Fitting a nanobody to the loops of a cupin protein

How does a binder grip a surface that mixes charges, exposed backbone and oily side chains? Polar groups give up water when covered and need new partners, while nonpolar groups need a close fit. This site poses both problems. It is made mostly of loops, with some helix and strand, on a cupin domain-containing protein from a Vulcanimicrobiota bacterium.

Target sequence: MKHEFREDAFRWDGIEPSGYETGRQDVQGEGHRGVTRHIISGANGEPAAFSVRYFEVAPGGFTRLERHEHIHSVTVLRGRGHAIVGEDVHTIRAFDHIYVSPRTLHQFVNDSTEPLGFLCVVDALRDRPEPATSADIDSLQQNEVTAGHFRL

Starting nanobody: QVQLQESGGGLEQPGGSLRLSCATSGVLSSFALIGWYRQAPGKQRELVATFNSSGTTSYADFVEGRFTISRDNAKNTVYLQMNGLRPEDTAVYYCHALKVDAPLLRSLDYWGQGTQVTVSS

The two are predicted to dock like this:
């Protein structure tokens, strides 16, 4: 099965958003903003140990600050922003790669004016994410490296 | 609780300049993100320029080097210097700030009332 990539829309034909709202319509209580997810493979019963997803984060948006046992293998396809990975802050741009190890707190943030898009490969069968705790947030706020860079 | 007040909008000719100001009631360093959005009639509000807490700036592609965001921490004021104005820059410009509230476990948005920029065609 081939899904043709449409460069002007930055989308794959026949692959629709799944599980997140689009644009800047996300409101309180979710811990994320402006995130769309597109399941490139694994949505249609394809046999595989992993799932390939494309995430896009709108300008000013961010993914939820969370951790889990399953890893992320992330390749940025467009735009720029930064990632919280544990106690580090990494600026990221197209074609950068980020590996998120088991149980490492992480978040992708788009402070820029253009969409930030990345492929994310995860285990097909995986644990549920755990949102950052109050203790996690206090720790990030007290750390000069991460203070001011995370979003809730 | 945080108040943002924009000023400096107005009518200008193509190629002209305006300087927008956003006075905040809060300390600028307490904001995770602060900057400018605009909304033209019939269009969605779009990000123009922003500062993050590291002092990193970002500009929309349509700015094309014509606008500069700056800040004065002593005055808790953010500026947008707009040069080379074009009719398509006509919009209401809004100051926006994002503040992380750790006790509420939530990021809070603050918006000004907006200032009109009109560039004659």
């Amino acid at each position: 099965m081939k899904h043709e990539f449409r460069e002007d829309a930055f989308r794959w034909d026949g692959i629709e958003p799944s599980g997140y709202e689009t644009g800047r319509q996300d409101v309180q209580g979710e811990g994320h903003r402006g995130v769309t997810r597109h399941i490139i493979s694994g949505a249609n019963g394809e046999p595989a140990a992993f799932s390939v997803r494309y995430f896009e984060v709108a300008p000013g948006g961010f993914t939820r600050l969370e951790r889990h046992e399953h890893i992320h293998s992330v390749t940025v396809l467009r735009g720029r922003g930064h990632a919280i990975v544990g106690e580090d802050v990494h600026t990221i741009r197209a074609f950068d790669h980020i590996y998120v190890s088991p149980r490492t707190l992480h978040q992708f943030v788009n402070d820029s004016t253009e969409p930030l898009g990345f492929l994310c490969v995860v285990d097909a069968l995986r644990d549920r994410p755990e949102p950052a705790t109050s203790a996690d947030i206090d720790s990030l706020q007290q750390n000069e490296v991460t203070a001011g860079h995370f979003r809730l | 609780q945080v108040q943002l007040q924009e000023s400096g909008g107005g009518l200008e000719q193509p190629g002209g300049s305006l300087r927008l100001s956003c006075a905040t009631s809060g300390v600028l360093s307490s904001f995770a993100l602060i900057g400018w959005y605009r909304q033209a009639p019939g269009k969605q509000r779009e990000l123009v320029a922003t500062f993050n807490s590291s002092g990193t700036t970002s500009y929309a592609d349509f700015v094309e080097g014509r606008f500069t965001i700056s800040r004065d921490n002593a005055k808790n004021t953010v500026y947008l210097q707009m040069n080379g104005l074009r009719p398509e820059d006509t919009a209401v410009y809004y100051c926006h700030a994002l503040k992380v509230d750790a006790p509420l476990l939530r990021s809070l948005d603050y918006w000004g009332q907006g200032t009109q920029v009109t560039v004659s065609s």

Nothing here was measured: all structures and binding effects are computational predictions. Residues are numbered sequentially along each chain, not by an antibody scheme. Each round mutates the running best and is compared with it. Mutations are always in the nanobody, whose binding loops are CDR1, CDR2 and CDR3.

Round 1. What happens with Ser54Asp in CDR2 and Ala102Ser in CDR3?

Prediction: The variant binds far worse, and the starting design stays. Ser54 had hydrogen-bonded to target His149, while Ala102 grazed target Ile137 and Gln141. No reliable complex emerges, so neither mutation can be singled out.

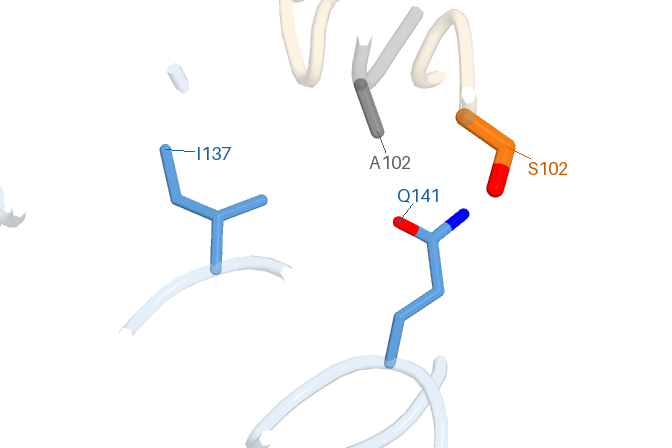
Ala102Ser overlaid on the earlier pose near Ile137 and Gln141, with the old side chain gray, the new one orange and target residues blue. Only one of the repeated predictions is pictured each time, with dashes for its possible hydrogen bonds; the description keeps to bonds found in a majority of the models.

Round 2. What does Ala102Val do alone?

Prediction: Binding is better, and Val102 joins the running best. Valine rests against target Ile137 and Phe150, its two extra methyl groups probably filling nonpolar space that alanine left open. Nearby, the binder's Val100 shifts from target Phe150 to Arg151.

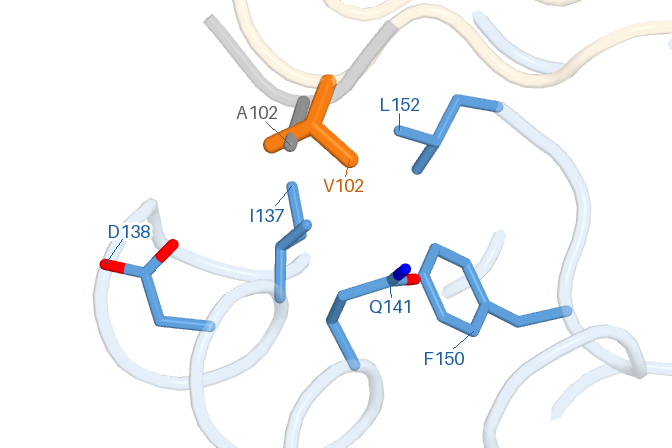
Ala102Val beside target Ile137, Gln141 and Phe150.

Round 3. How does Ala32Ser in CDR1 fare?

Prediction: Binding is essentially unchanged, so Ala32 stays. Alanine lay against target Arg151, whereas serine only brushes it and Gly148. The added hydroxyl finds no hydrogen bond to the target, which may be why it brings no gain.

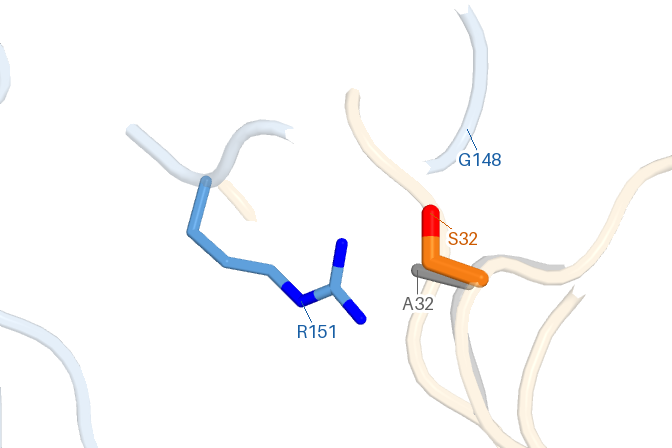
Ala32Ser near target Gly148 and Arg151.

Round 4. What follows from Ser53Ala in CDR2 with Leu98Thr in CDR3?

Prediction: This pair binds worse and is dropped. Alanine still touches target Gly148 but lacks the hydroxyl that bonded to its backbone. Thr98 loses leucine's faint contact with target Arg151. The missing hydrogen bond is a plausible cost, though it is not tested alone.

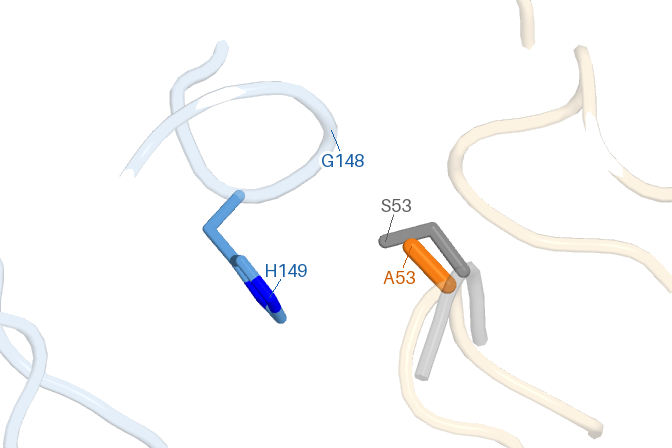
Ser53Ala beside target Gly148 and His149.

Round 5. What about Ser58Gly in CDR2 together with Val102Thr?

Prediction: The design binds far worse and is set aside. Ser58 had hydrogen-bonded to target Arg80 and Thr113 and pressed against Ser112; glycine keeps only a trace of contact with Thr113. Thr102 retains valine's partners but brings a hydroxyl to a nonpolar patch. Both changes could hurt.

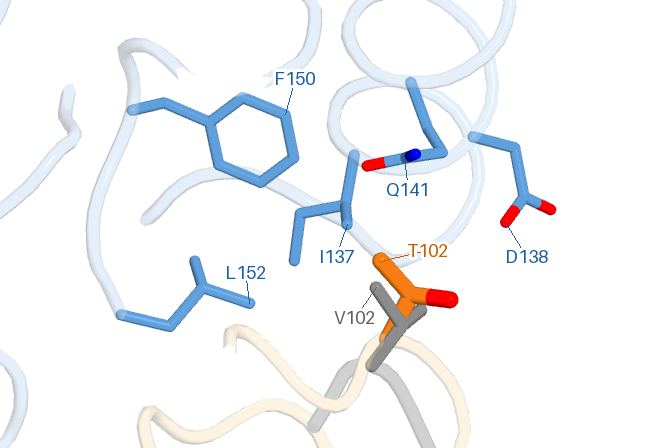
Val102Thr beside target Ile137 and Phe150.

Round 6. Where do Tyr59Trp in CDR2 and Asp101Gly in CDR3 lead?

Prediction: They lead to far worse binding, with no dependable pose, and are discarded. Tyr59 had bonded to target Thr113 through its backbone, which tryptophan also has, and Asp101 only skimmed target Leu152. These contacts do not explain the loss.

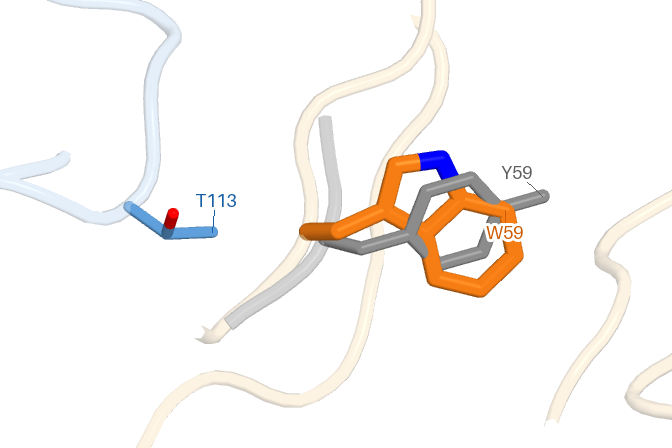
Tyr59Trp overlaid on the earlier pose near target Thr113.

Round 7. What does Leu33Lys in CDR1 do?

Prediction: It binds far worse, so leucine remains. Leu33 lies against target Asp111, and a positive charge might seem a natural partner, yet no credible complex forms. Perhaps lysine cannot place its charge well enough to repay the loss of surrounding water.

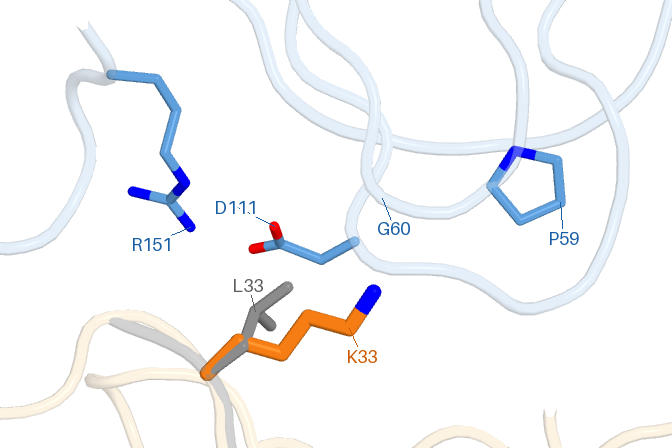
Leu33Lys overlaid on the earlier pose near target Gly60, Asp111 and Arg151.

Round 8. And the opposite charge, Leu33Glu?

Prediction: Binding is again far worse, without a trustworthy pose, and Leu33 stays. Glutamate could repel target Asp111, but since both charges fare badly, the simpler inference is that this spot suits an uncharged side chain.

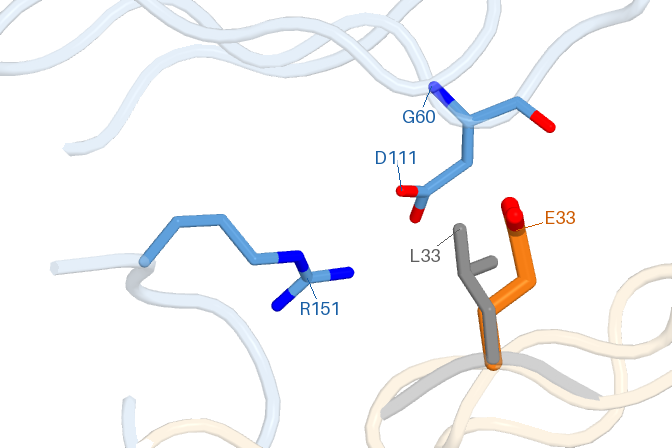
Leu33Glu overlaid on the earlier pose near target Gly60, Asp111 and Arg151.

Round 9. What comes of Val102Ala with Asp109Ile, both in CDR3?

Prediction: The pair binds far worse and is not kept. No convincing complex is found. Alanine undoes the gain of round 2, and isoleucine cannot replace the salt bridge from Asp109 to target Arg33. The starting design docked with Ala102, so suspicion falls on position 109.

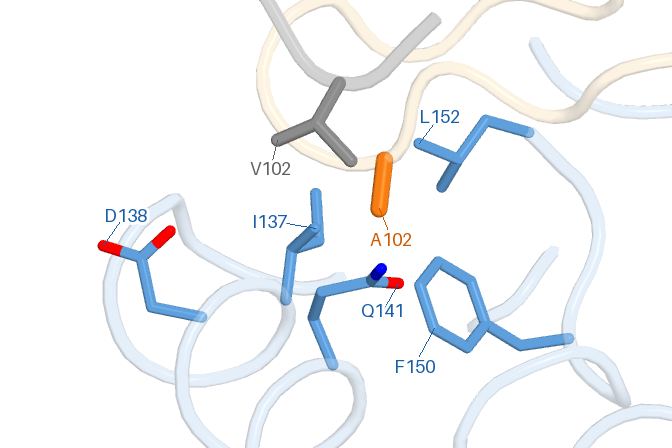
Val102Ala overlaid on the earlier pose near target Ile137 and Phe150.

Round 10. How do Thr56Asp in CDR2 and Arg106Lys in CDR3 perform?

Prediction: Together they bind better, and both are carried forward. Neither threonine nor aspartate at 56 touches the target steadily, and Lys106 grazes target Gln28 and Leu152 just as arginine did. The binder's Val100 regains target Phe150, but the mutated residues' own contacts leave the gain unexplained.

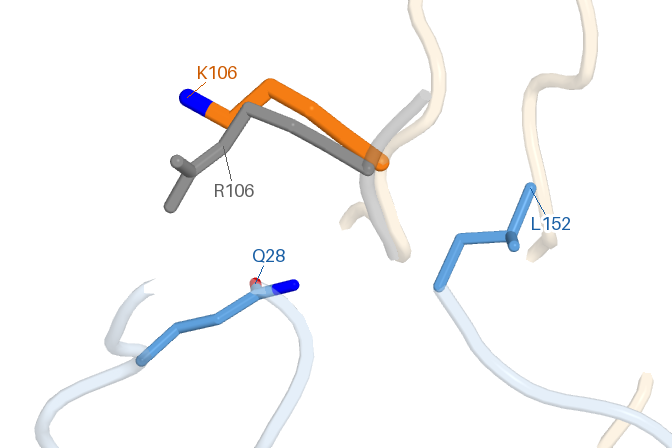
Arg106Lys near target Gln28 and Leu152.

Round 11. What if Val102Ala is combined with Lys106Arg?

Prediction: Worse binding results, and the running best stands. Val102 had been nestled against target Ile137, Gln141 and Phe150, whereas alanine just reaches Ile137 and Leu152. Position 106 keeps the same light contacts. This agrees with round 2, although arginine may share the cost.

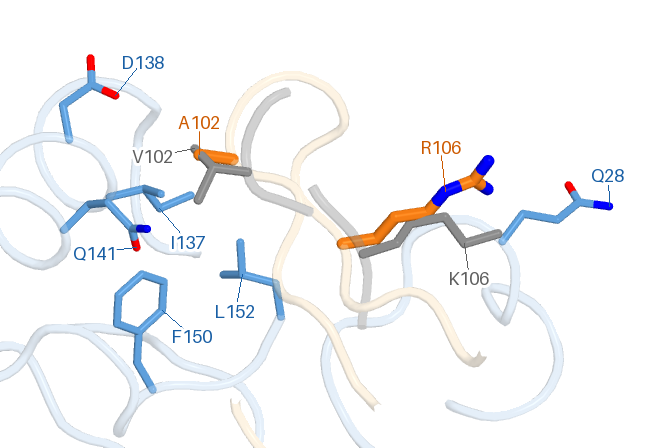
Val102Ala and Lys106Arg with target Gln28, Ile137, Phe150 and Leu152.

Round 12. What is the effect of Asn52Pro in CDR2 plus Leu105Arg in CDR3?

Prediction: This variant binds better and becomes the running best. Pro52 gives up asparagine's hydrogen bond to target Asp111 but stays against it. Where Leu105 made only glancing contacts, arginine lies along target Ile137 and hydrogen-bonds to Ser134 and the backbone of Ala132. The binder's Asp56 now forms a salt bridge with target Arg80, and its Thr57 backbone bonds there too. Proline may reshape CDR2 favorably, but the credit cannot be divided.

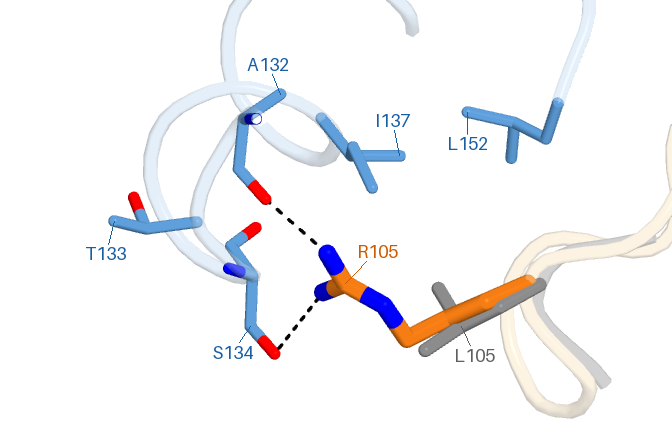
Leu105Arg beside target Ala132, Ser134 and Ile137.

Round 13. How does the design respond to Pro52Met and Leu98Phe?

Prediction: It binds far worse, with no reliable pose, and both are dropped. Pro52 had sat against target Asp111, and Leu98 at the fringe of target Arg33 and Arg151. Both replacements are larger, so crowding is possible, as is losing proline's hold on the loop.

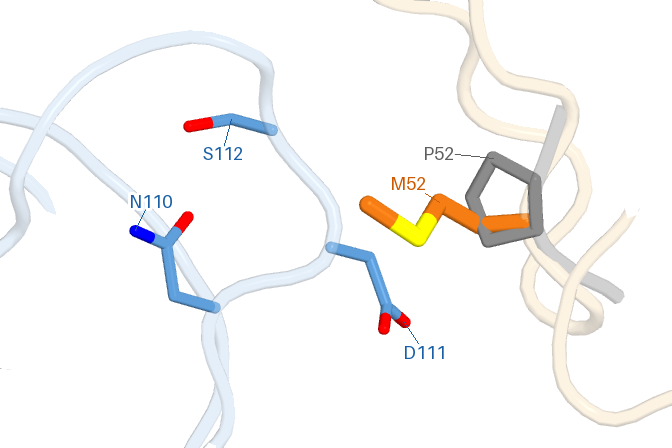
Pro52Met overlaid on the earlier pose near target Asn110, Asp111 and Ser112.

Round 14. What does Asp109Gln do by itself?

Prediction: Binding is far worse, so Asp109 stays. Glutamine still touches and hydrogen-bonds to target Arg33, but being neutral it cannot form the salt bridge. The binder's Arg105 also loses its bond to target Ala132. This single mutation suggests that a hydrogen bond is a poor substitute for paired charges here.

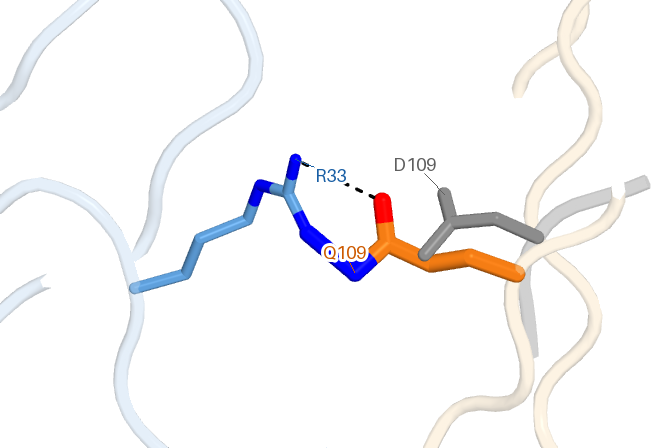
Asp109Gln beside target Arg33.

Round 15. What happens with Leu33Tyr?

Prediction: Tyrosine binds worse and is not adopted. It keeps the contact with target Asp111 and adds Gly60, so touching more is no guarantee of a gain. It does less harm than either charge, but its bulk or hydroxyl may fit poorly.

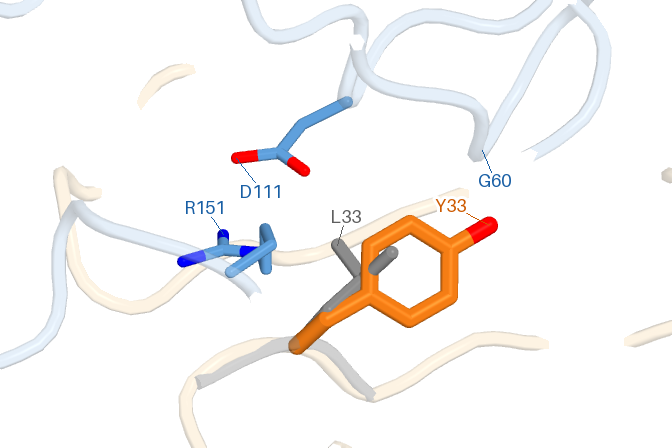
Leu33Tyr near target Gly60, Asp111 and Arg151.

Round 16. What do Arg105Tyr and Ser107Thr in CDR3 bring?

Prediction: Binding is about level, and the running best is retained. Tyr105 keeps target Ile137 and the Ala132 backbone bond, trading Ser134 for contact with Leu152. Thr107 preserves serine's contact with target Phe62 and its hydrogen bonds to Leu152, and adds a backbone bond to Arg33. In this pairing, position 105 apparently needs no charge.

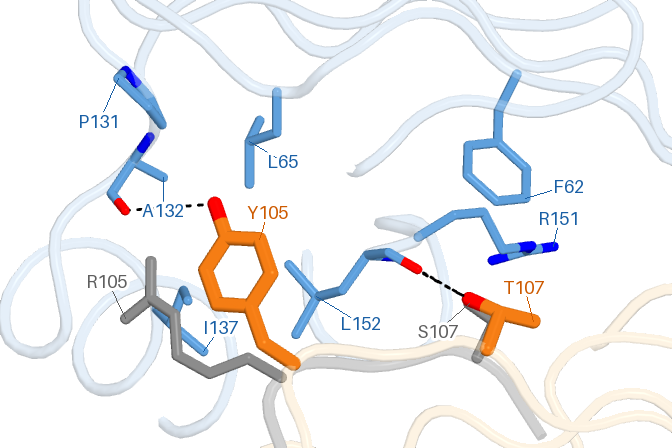
Arg105Tyr and Ser107Thr with target Phe62, Ala132, Ile137 and Leu152.

Round 17. How do Leu98Glu and Arg105Leu fare?

Prediction: The pair binds far worse and is discarded. Glu98 gains a salt bridge with target Arg33, while Leu105 keeps Ile137 but cannot bond to Ala132 or Ser134. Those lost bonds may matter, and Glu98 may also compete with the binder's Asp109 for the same arginine.

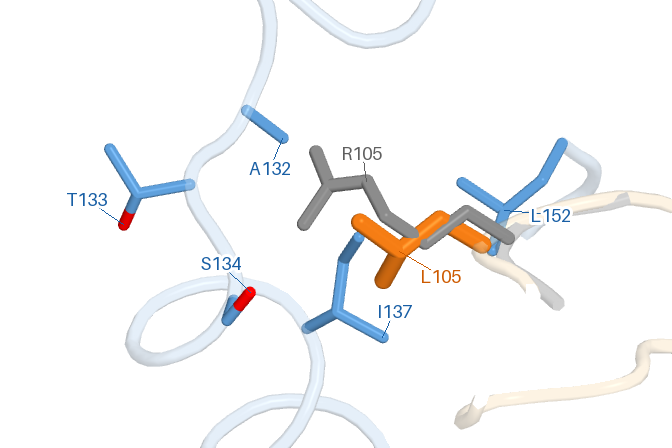
Arg105Leu near target Ala132, Ser134 and Ile137.

Round 18. What results from Arg105Lys with Asp109Tyr?

Prediction: Binding is far worse, and neither is kept. Lys105 holds target Ser134 and Ile137 but misses the Ala132 backbone. Tyr109 leans on target Arg33 without a salt bridge. Round 14 suggests that losing aspartate could be enough, leaving lysine's effect uncertain.

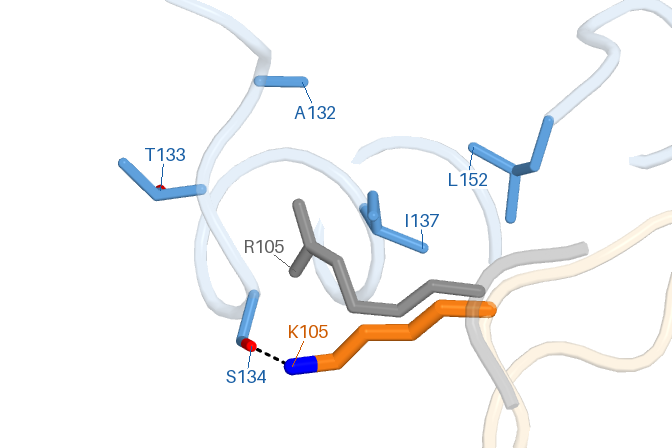
Arg105Lys near target Ala132, Ser134 and Ile137.

The best design overall comes from round 12. It carries Asn52Pro, Thr56Asp, Ala102Val, Leu105Arg and Arg106Lys, has a confidently modelled interface, and is predicted to bind far better than the start.

Final nanobody: QVQLQESGGGLEQPGGSLRLSCATSGVLSSFALIGWYRQAPGKQRELVATFPSSGDTSYADFVEGRFTISRDNAKNTVYLQMNGLRPEDTAVYYCHALKVDVPLRKSLDYWGQGTQVTVSS

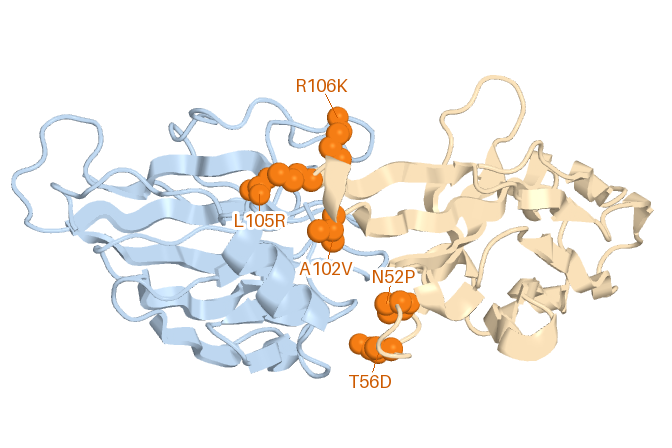
The whole final complex, with the target pale blue, the binder pale orange and side chains that differ from the start as orange spheres.

So what does this target want from a binder? The predictions most clearly favor aspartate at 109 facing target Arg33, valine at 102 against the target surface around Ile137, and leucine at 33 beside target Asp111. Each is supported by a single mutation.

With less certainty, they favor a long side chain at 105, arginine or perhaps tyrosine, that covers target Ile137 and bonds to the Ala132 backbone. Serine or threonine at 107 holds target Leu152, with the binder's Val100 packed alongside. In CDR2, the favored design has Pro52 against target Asp111, Asp56 paired with target Arg80, and serine hydroxyls at 53 and 58, the first bonding to target Gly148 and the second to Arg80 and Thr113.

The predictions argue against removing the charge at 109, placing a charge or tyrosine at 33, or shrinking 102 to alanine. More tentatively, they discourage stripping the CDR2 hydroxyls at 53 and 58 or replacing Leu98, changes seen only in paired mutations.